Mutating a minibinder against an Rv2525c-like protein

The target is the Rv2525c-like glycoside hydrolase-like domain-containing protein from Actinomycetes.

Target sequence: MRYLSKDPSKNLTLAEATALAAAGIWCGVVWETTAGRALDGRAAGAADAREAVRQAAACGMPGGRPIYFAVDTDTTWPRVAAYFQGVRDVLPAEQIGVYGGIRIVAAAADSGLVSWYWQAEAWSGGRWEPRAHIRQAGTSRIDGVEVDNNTGWADDIGQWMPGRPYTLTNNPAARSTDRRRLDEEVR

Starting binder sequence: NISDLVKLPPGAIFLSVEFPMLKKLPEKPVKLEIIVRYKDGDKEKTAHVTVRAVGDKYEILSIKVS

Folding the sequences together gives this model.
């Protein structure tokens, strides 16, 4: 996972996404500016979604893949729902993810406004939403570099490679299980 | 950050993937670990993927299954 933001120094680039794809590594993106941006209402959500779509397209993200939007503060869904309605003004629910504590992720999942859930351990009281696609728990320092540790609990967590059109077969009823087959899962 | 990339055998069942998210692109090479857990028949297996990352460059150094 990589950032999309107003600060280009930490953003995903087409060159990086292409290098990941050449190595056979899938990528995905999360939009984050300030920790409290999601409190800024519907117009802010629409503006952020428009820019996130522009940046993701410039990195080669295929149509139909999601962008995660960060709620990086201890808050509740009613306080941020207007922001995500603004994101919904630009993107369909199937292309919107949310990152946040359990109060955000659980309520977001109940709402139907967004479809991908990345729960942070922070603000969660040791509880995990079973519907979360990604769980973030803990940090590590690897050769002096700090990383956030994540576990994906689904074979499709919204990952993509540039130039790999997903939308040719992106009927949600027909295609959501095909990503799991690409991870070679058989039940 | 790095998604799973393990070439699973036919019929394998994905369980989970552990992956790091970089806060900043590394200026010096670092070794990142991606850990994919899956079932191959009755056996749970772990693919340990070691990735060298520096700047916006990535190279898979090894994939070890246990």
């Amino acid at each position: 996972m990589r950032y999309l933001s107003k600060d280009p120094s930490k953003n995903l680039t087409l060159a990086e996404a292409t290098a990941l794809a050449a190595a056979g590594i899938w990528c995905g993106v999360v939009w984050e500016t300030t920790a409290g941006r999601a409190l800024d209402g519907r117009a802010a959500g629409a503006a952020d979604a428009r820019e996130a779509v522009r940046q993701a397209a410039a990195c080669g993200m295929p149509g139909g893949r999601p962008i995660y939007f960060a709620v990086d503060t201890d808050t509740t869904w009613p306080r941020v729902a207007a922001y995500f309605q603004g994101v919904r003004d630009v993107l369909p629910a199937e292309q919107i993810g949310v990152y946040g504590g359990i109060r955000i992720v659980a309520a977001a999942a109940d709402s139907g406004l967004v479809s991908w859930y990345w729960q942070a351990e922070a603000w969660s009281g040791g509880r995990w939403e079973p519907r979360a696609h990604i769980r973030q728990a803990g940090t590590s320092r690897i050769d002096g570099v700090e990383v956030d540790n994540n576990t994906g609990w689904a074979d499709d967590i919204g990952q993509w490679m540039p130039g790999r059109p997903y939308t040719l077969t992106n009927n949600p009823a027909a295609r959501s299980t095909d990503r799991r087959r690409l991870d070679e899962e058989v039940r | 950050n790095i998604s799973d990339l393990v070439k699973l055998p036919p019929g394998a069942i994905f369980l989970s993937v552990e992956f790091p998210m970089l806060k900043k692109l590394p200026e010096k090479p670092v070794k990142l670990e991606i850990i994919v857990r899956y079932k191959d028949g009755d056996k749970e297996k772990t693919a340990h993927v070691t990735v060298r990352a520096v700047g916006d460059k990535y190279e898979i150094l090894s994939i070890k299954v246990s």

All structures and outcomes here come from computation, not from experiment.

1. The starting binder is the first template, the best design so far. Its Asn1 is mutated to Asp and Ser3 to Thr. Asn1 only grazes target Trp26, and Ser3 has no stable contact. Per the model, binding moves neither up nor down. The binder shifts, but Asp1 finds no partner and Thr3 merely brushes target Ile25 and Trp26.

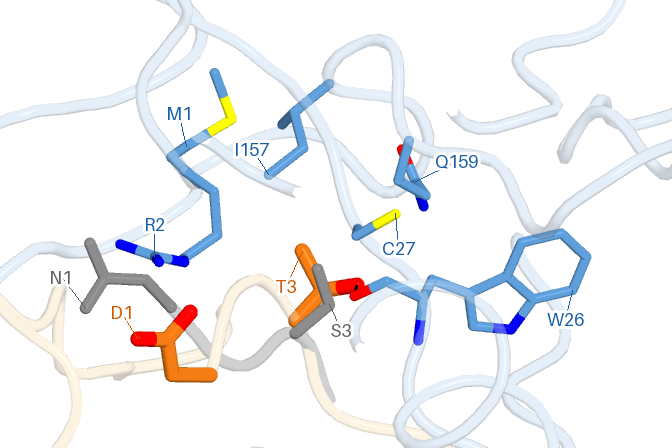
Asn1 to Asp and Ser3 to Thr near target Trp26, with old side chains gray, new ones orange and target residues blue. Only one of the repeated predictions is pictured each time, with dashes for its possible hydrogen bonds; only those that persist from model to model count as bonds in the text.

2. Binder Lys31, which lightly touches target Ile142 and Asp143, becomes Arg. The modelled binder appears to bind just as tightly. Arg31 makes a backbone hydrogen bond to target Asp143, but the two long, positive side chains seem interchangeable here.

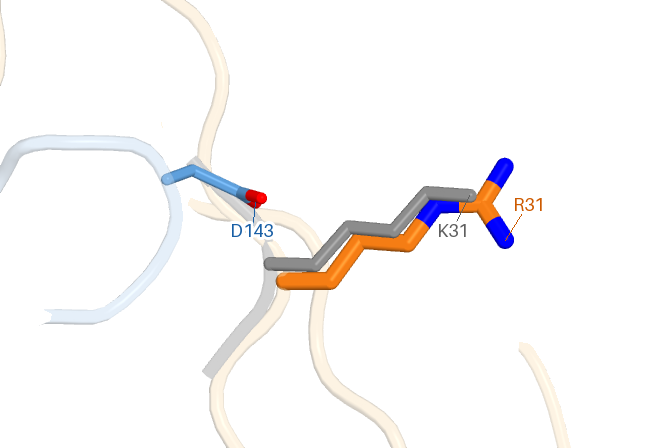
Lys31 to Arg beside target Asp143.

3. This trial pairs Leu5 to Tyr with Ile13 to Lys. Leu5 rests on target Gly24 and Ile25, while Ile13 has no lasting contact. Checked in silico, the pair looks neutral. Neither new residue engages the target in the shifted pose, which suggests that the Leu5 contact is dispensable.

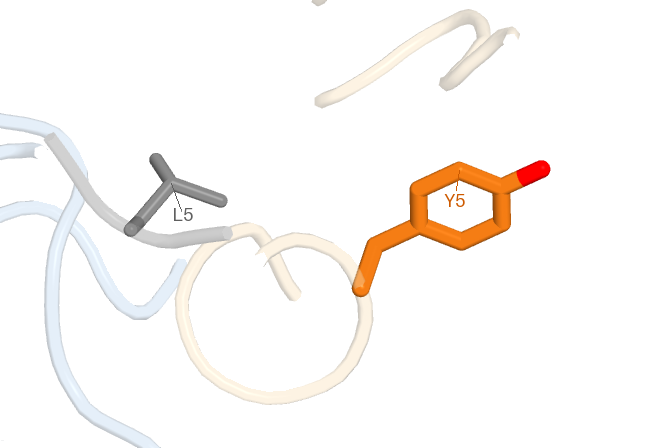
Leu5 to Tyr, with the old binder laid onto the new pose.

4. Binder Asn1 becomes Met and Ile2 becomes Leu. Both old residues just graze target Trp26. The mutations are expected to raise affinity, and both enter the template. The binder repositions, and its Met1 lies against target Asp155 and makes a backbone hydrogen bond to Trp26. Leu2 nestles among target Trp26, Asp155, Ile157 and Gln159, pairing its backbone with that of Asp155. Anchoring a loose terminus probably explains the gain, though neither mutation is tested alone.

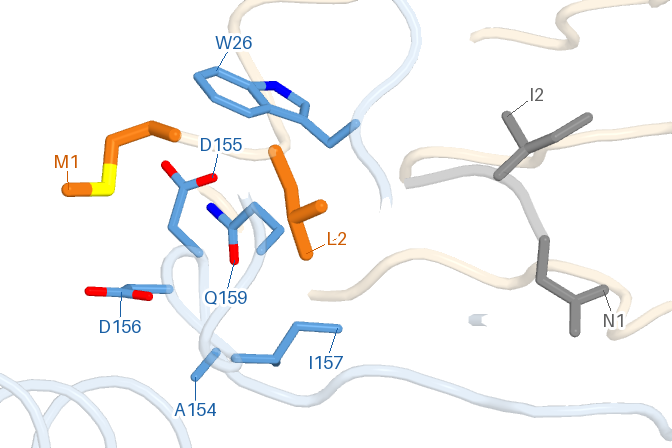
Asn1 to Met and Ile2 to Leu near target Trp26 and Asp155, with the old binder laid onto the new pose.

5. The mutations are Val30 to Arg and Tyr58 to Phe. Val30 touches target Asp143 and Val145, while Tyr58 lies on Glu16 and Leu20 of a target helix and hydrogen-bonds to Glu16. The pair is expected to weaken the complex greatly. Arg30 meets target Ile142 and Val145. Phe58 stays on the helix but has no hydroxyl for the hydrogen bond, and binder Met1 and Ser3 lose contacts with target Asp155. The missing hydroxyl, a charge placed against hydrophobic residues, or both could be responsible.

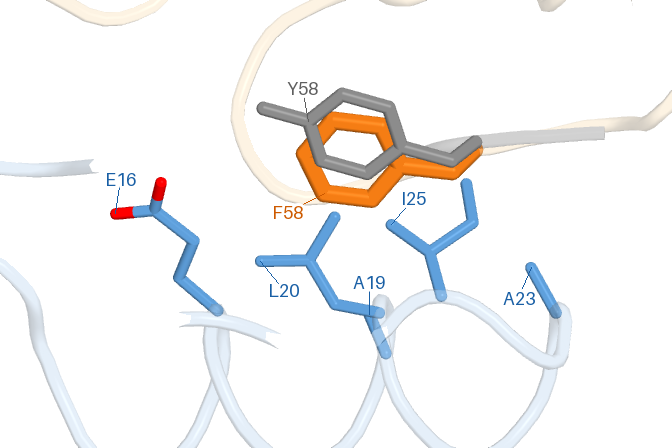
Tyr58 to Phe beside target Glu16, Ala19 and Leu20.

6. Binder Lys23, a loop residue that touches target Glu146 and forms a salt bridge with Asp148, becomes Tyr. Relative to the template, this makes a predicted equivalent binder. The ring settles on target Tyr3 and Lys10, and the binder's N-terminus trades some contacts for others. The new packing may offset the lost bridge.

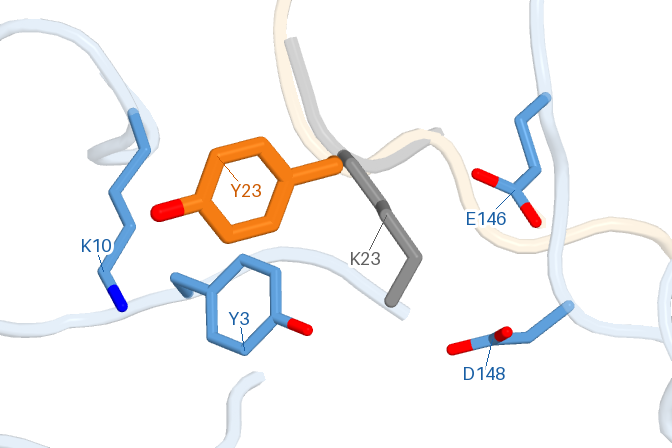
Lys23 to Tyr among target Tyr3, Lys10, Glu146 and Asp148.

7. The same Lys23, bridged to target Asp148, now becomes Glu. Per the model, binding stays about level. Glu23 forms its own salt bridge with target Lys10. Both charges lie within reach of this loop, which probably explains why it tolerates a reversal.

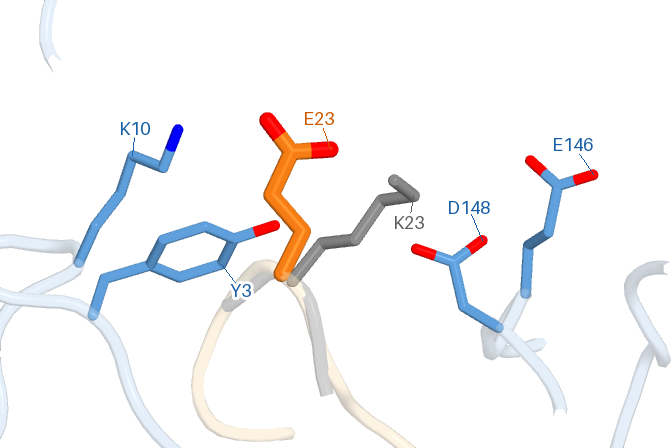
Lys23 to Glu near target Lys10 and Asp148.

8. Binder Met1 becomes His and Pro20 becomes Tyr. The methionine contacts target Trp26 and Asp155, and the proline, in the binder's first strand, sits on target Val147. In the prediction, the binder appears to bind far less tightly. His1 has no stable contact, while Tyr20 spreads over target Ile142, Val147 and Asn149 in an altered pose. The terminus may have lost an anchor, or the bulky ring may displace the strand.

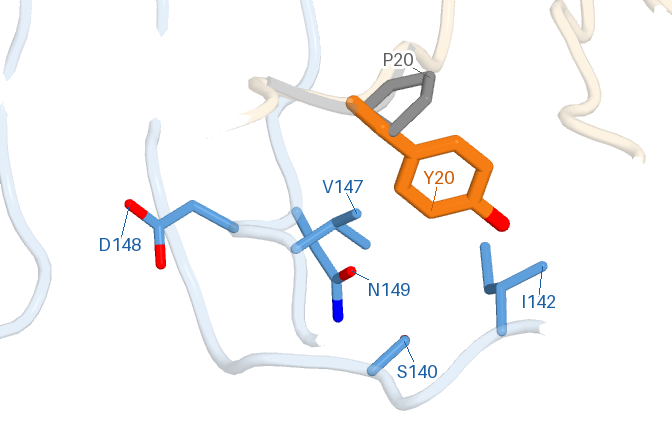
Pro20 to Tyr near target Ile142, Val147 and Asn149.

9. This trial combines Phe14 to Val with Tyr58 to Ile. Phe14 covers target Ala154 and Asp155, and Tyr58 holds target Glu16 and Leu20. In silico, this looks like a major downgrade. The binder cannot be placed reliably, so its new contacts are unknown. Replacing two rings with smaller, branched side chains plausibly removes support at two separate sites.

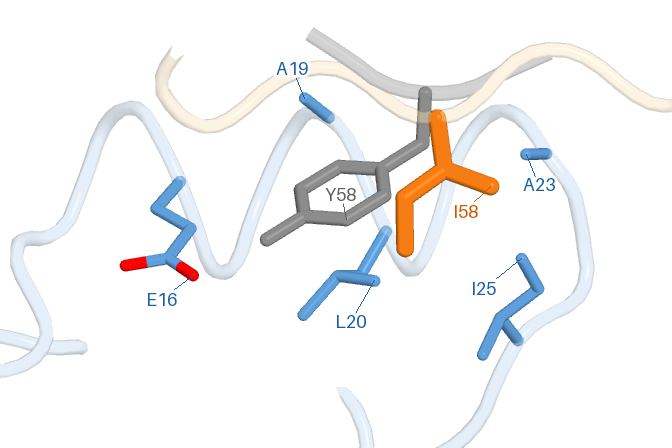
Tyr58 to Ile near target Glu16 and Leu20, with the variant laid onto the earlier design's pose.

10. Binder Leu15, which only skims target Gly152 and Trp153, becomes Val. The mutation is expected to leave affinity intact. Val15 skims the same residues, so this side chain probably contributes little to the interface.

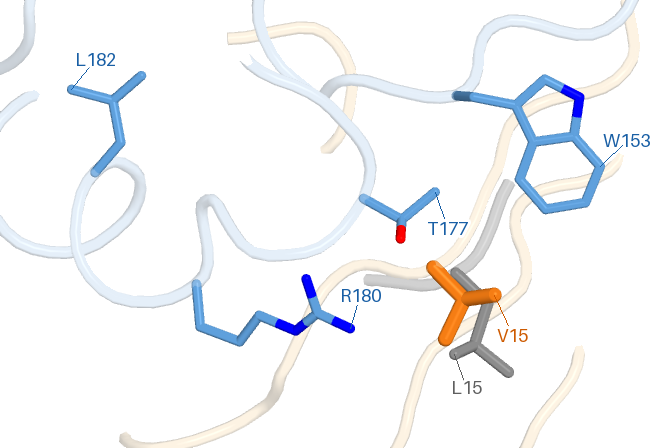
Leu15 to Val near target Trp153.

11. Binder Met1 becomes Leu and Phe19 becomes His. The methionine contacts target Trp26 and Asp155. Phe19 fits against the target's Met1, Ile134, Asn150 and Ile157, with a backbone hydrogen bond to Asn150. The pair is expected to weaken the complex. Leu1 preserves the terminal contacts, whereas His19 keeps only those with target Asn150, and binder Val17 loses its packing against target Gly152. A polar ring on a hydrophobic patch is the likelier cause, although the trial does not isolate it.

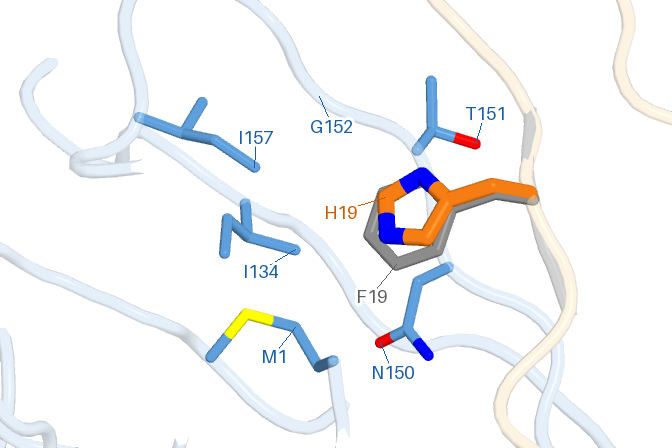
Phe19 to His among target Met1, Ile134, Asn150 and Ile157.

12. Binder Met21 becomes Tyr. The methionine lies against target Met1, Arg2, Tyr3 and Trp118, and its backbone pairs with Asp148. Relative to the template, the mutation makes a poorer binder in the model. Tyr21 keeps the backbone bond and most neighbours, but leans on target Asp148 instead of Trp118. A flexible side chain seemingly fits where a rigid ring cannot.

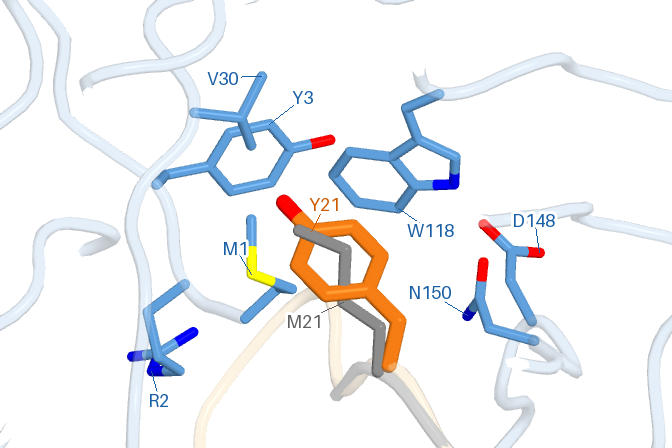
Met21 to Tyr near target Tyr3, Trp118 and Asp148.

13. Binder Phe14, lying over target Ala154 and Asp155, becomes Asn. Per the model, binding moves downward. Asn14 hardly reaches either residue, and binder Met1 and Ser3 lose contacts with target Asp155 as the pose changes. A small amide apparently cannot replace the ring's broad nonpolar face.

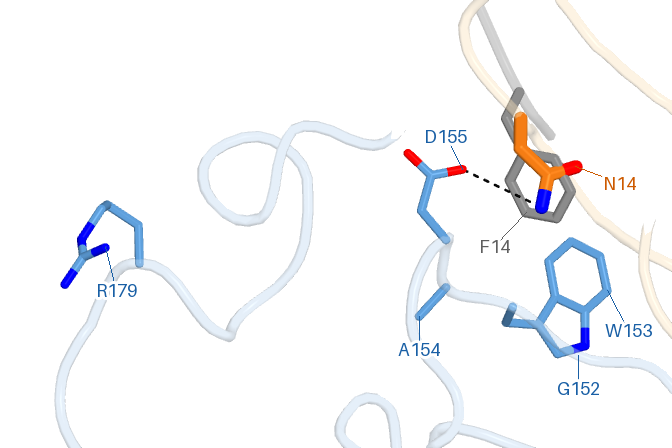
Phe14 to Asn beside target Ala154 and Asp155.

14. Binder Ser3, hydrogen-bonded to target Asp155, becomes Ile. The modelled binder appears to bind more tightly, and Ile3 joins the template. It packs against target Ile25 and pairs its backbone with target Leu182, while binder Leu2 gains a backbone bond to target Trp26. These additions seem to outweigh the serine's bonds and several other contacts lost as the binder shifts.

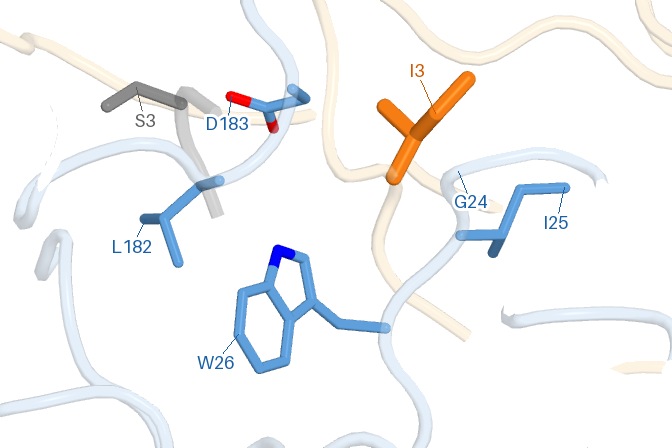
Ser3 to Ile near target Ile25 and Leu182, with the old binder laid onto the new pose.

15. The mutations are Asp4 to Leu and Val17 to His. Asp4 hydrogen-bonds to target Gly24 and Trp26, touches Arg181 and forms a salt bridge with Arg164. Val17 rests on target Gly152, their backbones paired. Checked in silico, this looks like a downgrade. His17 keeps the valine's contacts, but Leu4 only brushes target Trp26, to which binder Leu2 loses its backbone bond. Loss of the aspartate's polar network is a plausible cause, though His17 may contribute.

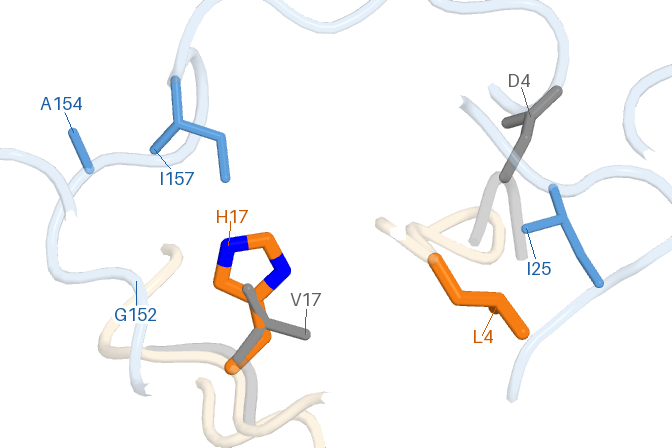
Asp4 to Leu and Val17 to His with target Ile25 and Gly152, the old binder laid onto the new pose.

16. Binder Ser16 becomes Asn and Leu25 becomes Pro. Ser16 touches target Trp153, and Leu25 touches target Arg2. The mutations are expected to raise affinity, and both are carried forward. Asn16 spans target Thr151 and Trp153, while Pro25 makes only glancing contacts. In the shifted pose, binder Leu2 loses its backbone bond to target Trp26, and Ile3 leaves target Ile25. Broader strand packing or a stiffer loop might help, but the contacts do not settle the cause.

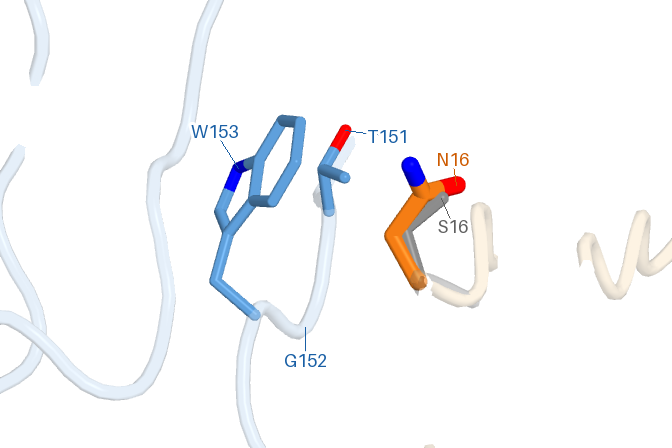
Ser16 to Asn beside target Thr151, Gly152 and Trp153.

17. This trial pairs Lys23 to Tyr with Tyr38 to Leu. Lys23 bridges to target Asp148, and Tyr38 has no persistent contact. The pair is expected to leave the complex about as strong, so the template stands. Tyr23 meets target Lys10, Leu38 stays off the interface, and the binder's N-terminus regains some contacts. Position 23 again seems permissive.

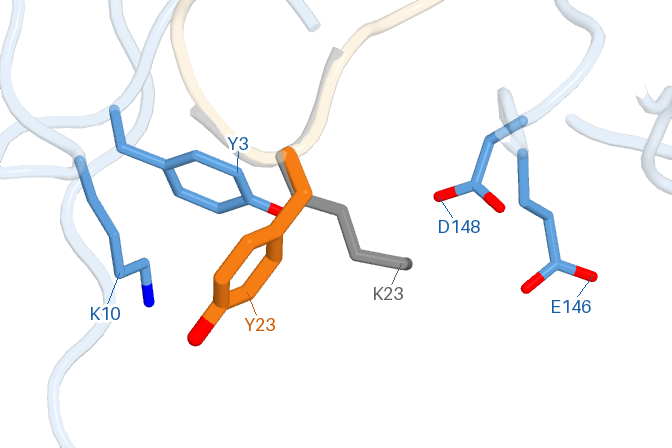
Lys23 to Tyr near target Lys10 and Asp148.

The best design carries Asn1 to Met, Ile2 to Leu, Ser3 to Ile, Ser16 to Asn and Leu25 to Pro. It is predicted to bind far better than the starting binder, with a confidently modelled interface.

Final binder sequence: MLIDLVKLPPGAIFLNVEFPMLKKPPEKPVKLEIIVRYKDGDKEKTAHVTVRAVGDKYEILSIKVS

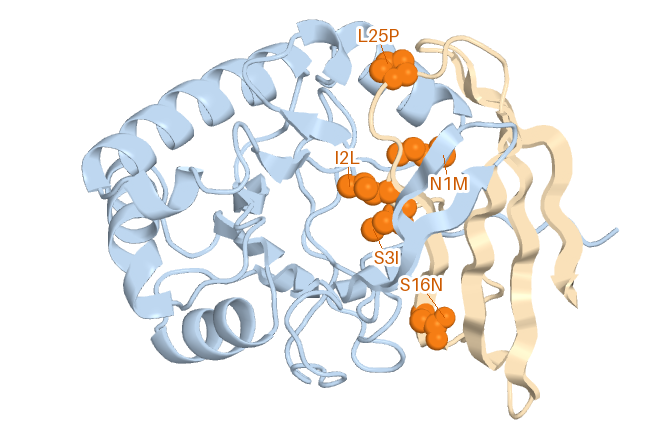
The final complex, with the target pale blue, the binder pale orange and side chains that differ from the start as orange spheres.

The predictions favor a binder strand whose backbone pairs with target Gly152, Asn150 and Asp148 through positions 17, 19 and 21. Along it, they favor a broad nonpolar ring at 14 and a flexible methionine at 21. Paired mutations suggest, less firmly, keeping hydrophobic Phe19, compact Pro20 and Val30, and the Tyr58 hydroxyl that meets target Glu16. Binder Asn16 and Pro25 are favored together.

At the binder's N-terminus, the predictions favor hydrophobic Met1, Leu2 and Ile3, probably followed by Asp4. Their contacts vary with the pose, and only the methionine's packing on target Ile25 stands out in the final model. Binder position 23 accepts either charge or a ring, and 15 and 31 accept conservative changes. The clearest choices to avoid are a small polar residue at 14 and tyrosine at 21. Histidine at 19 is also suspect, as is loss of the tyrosine at 58.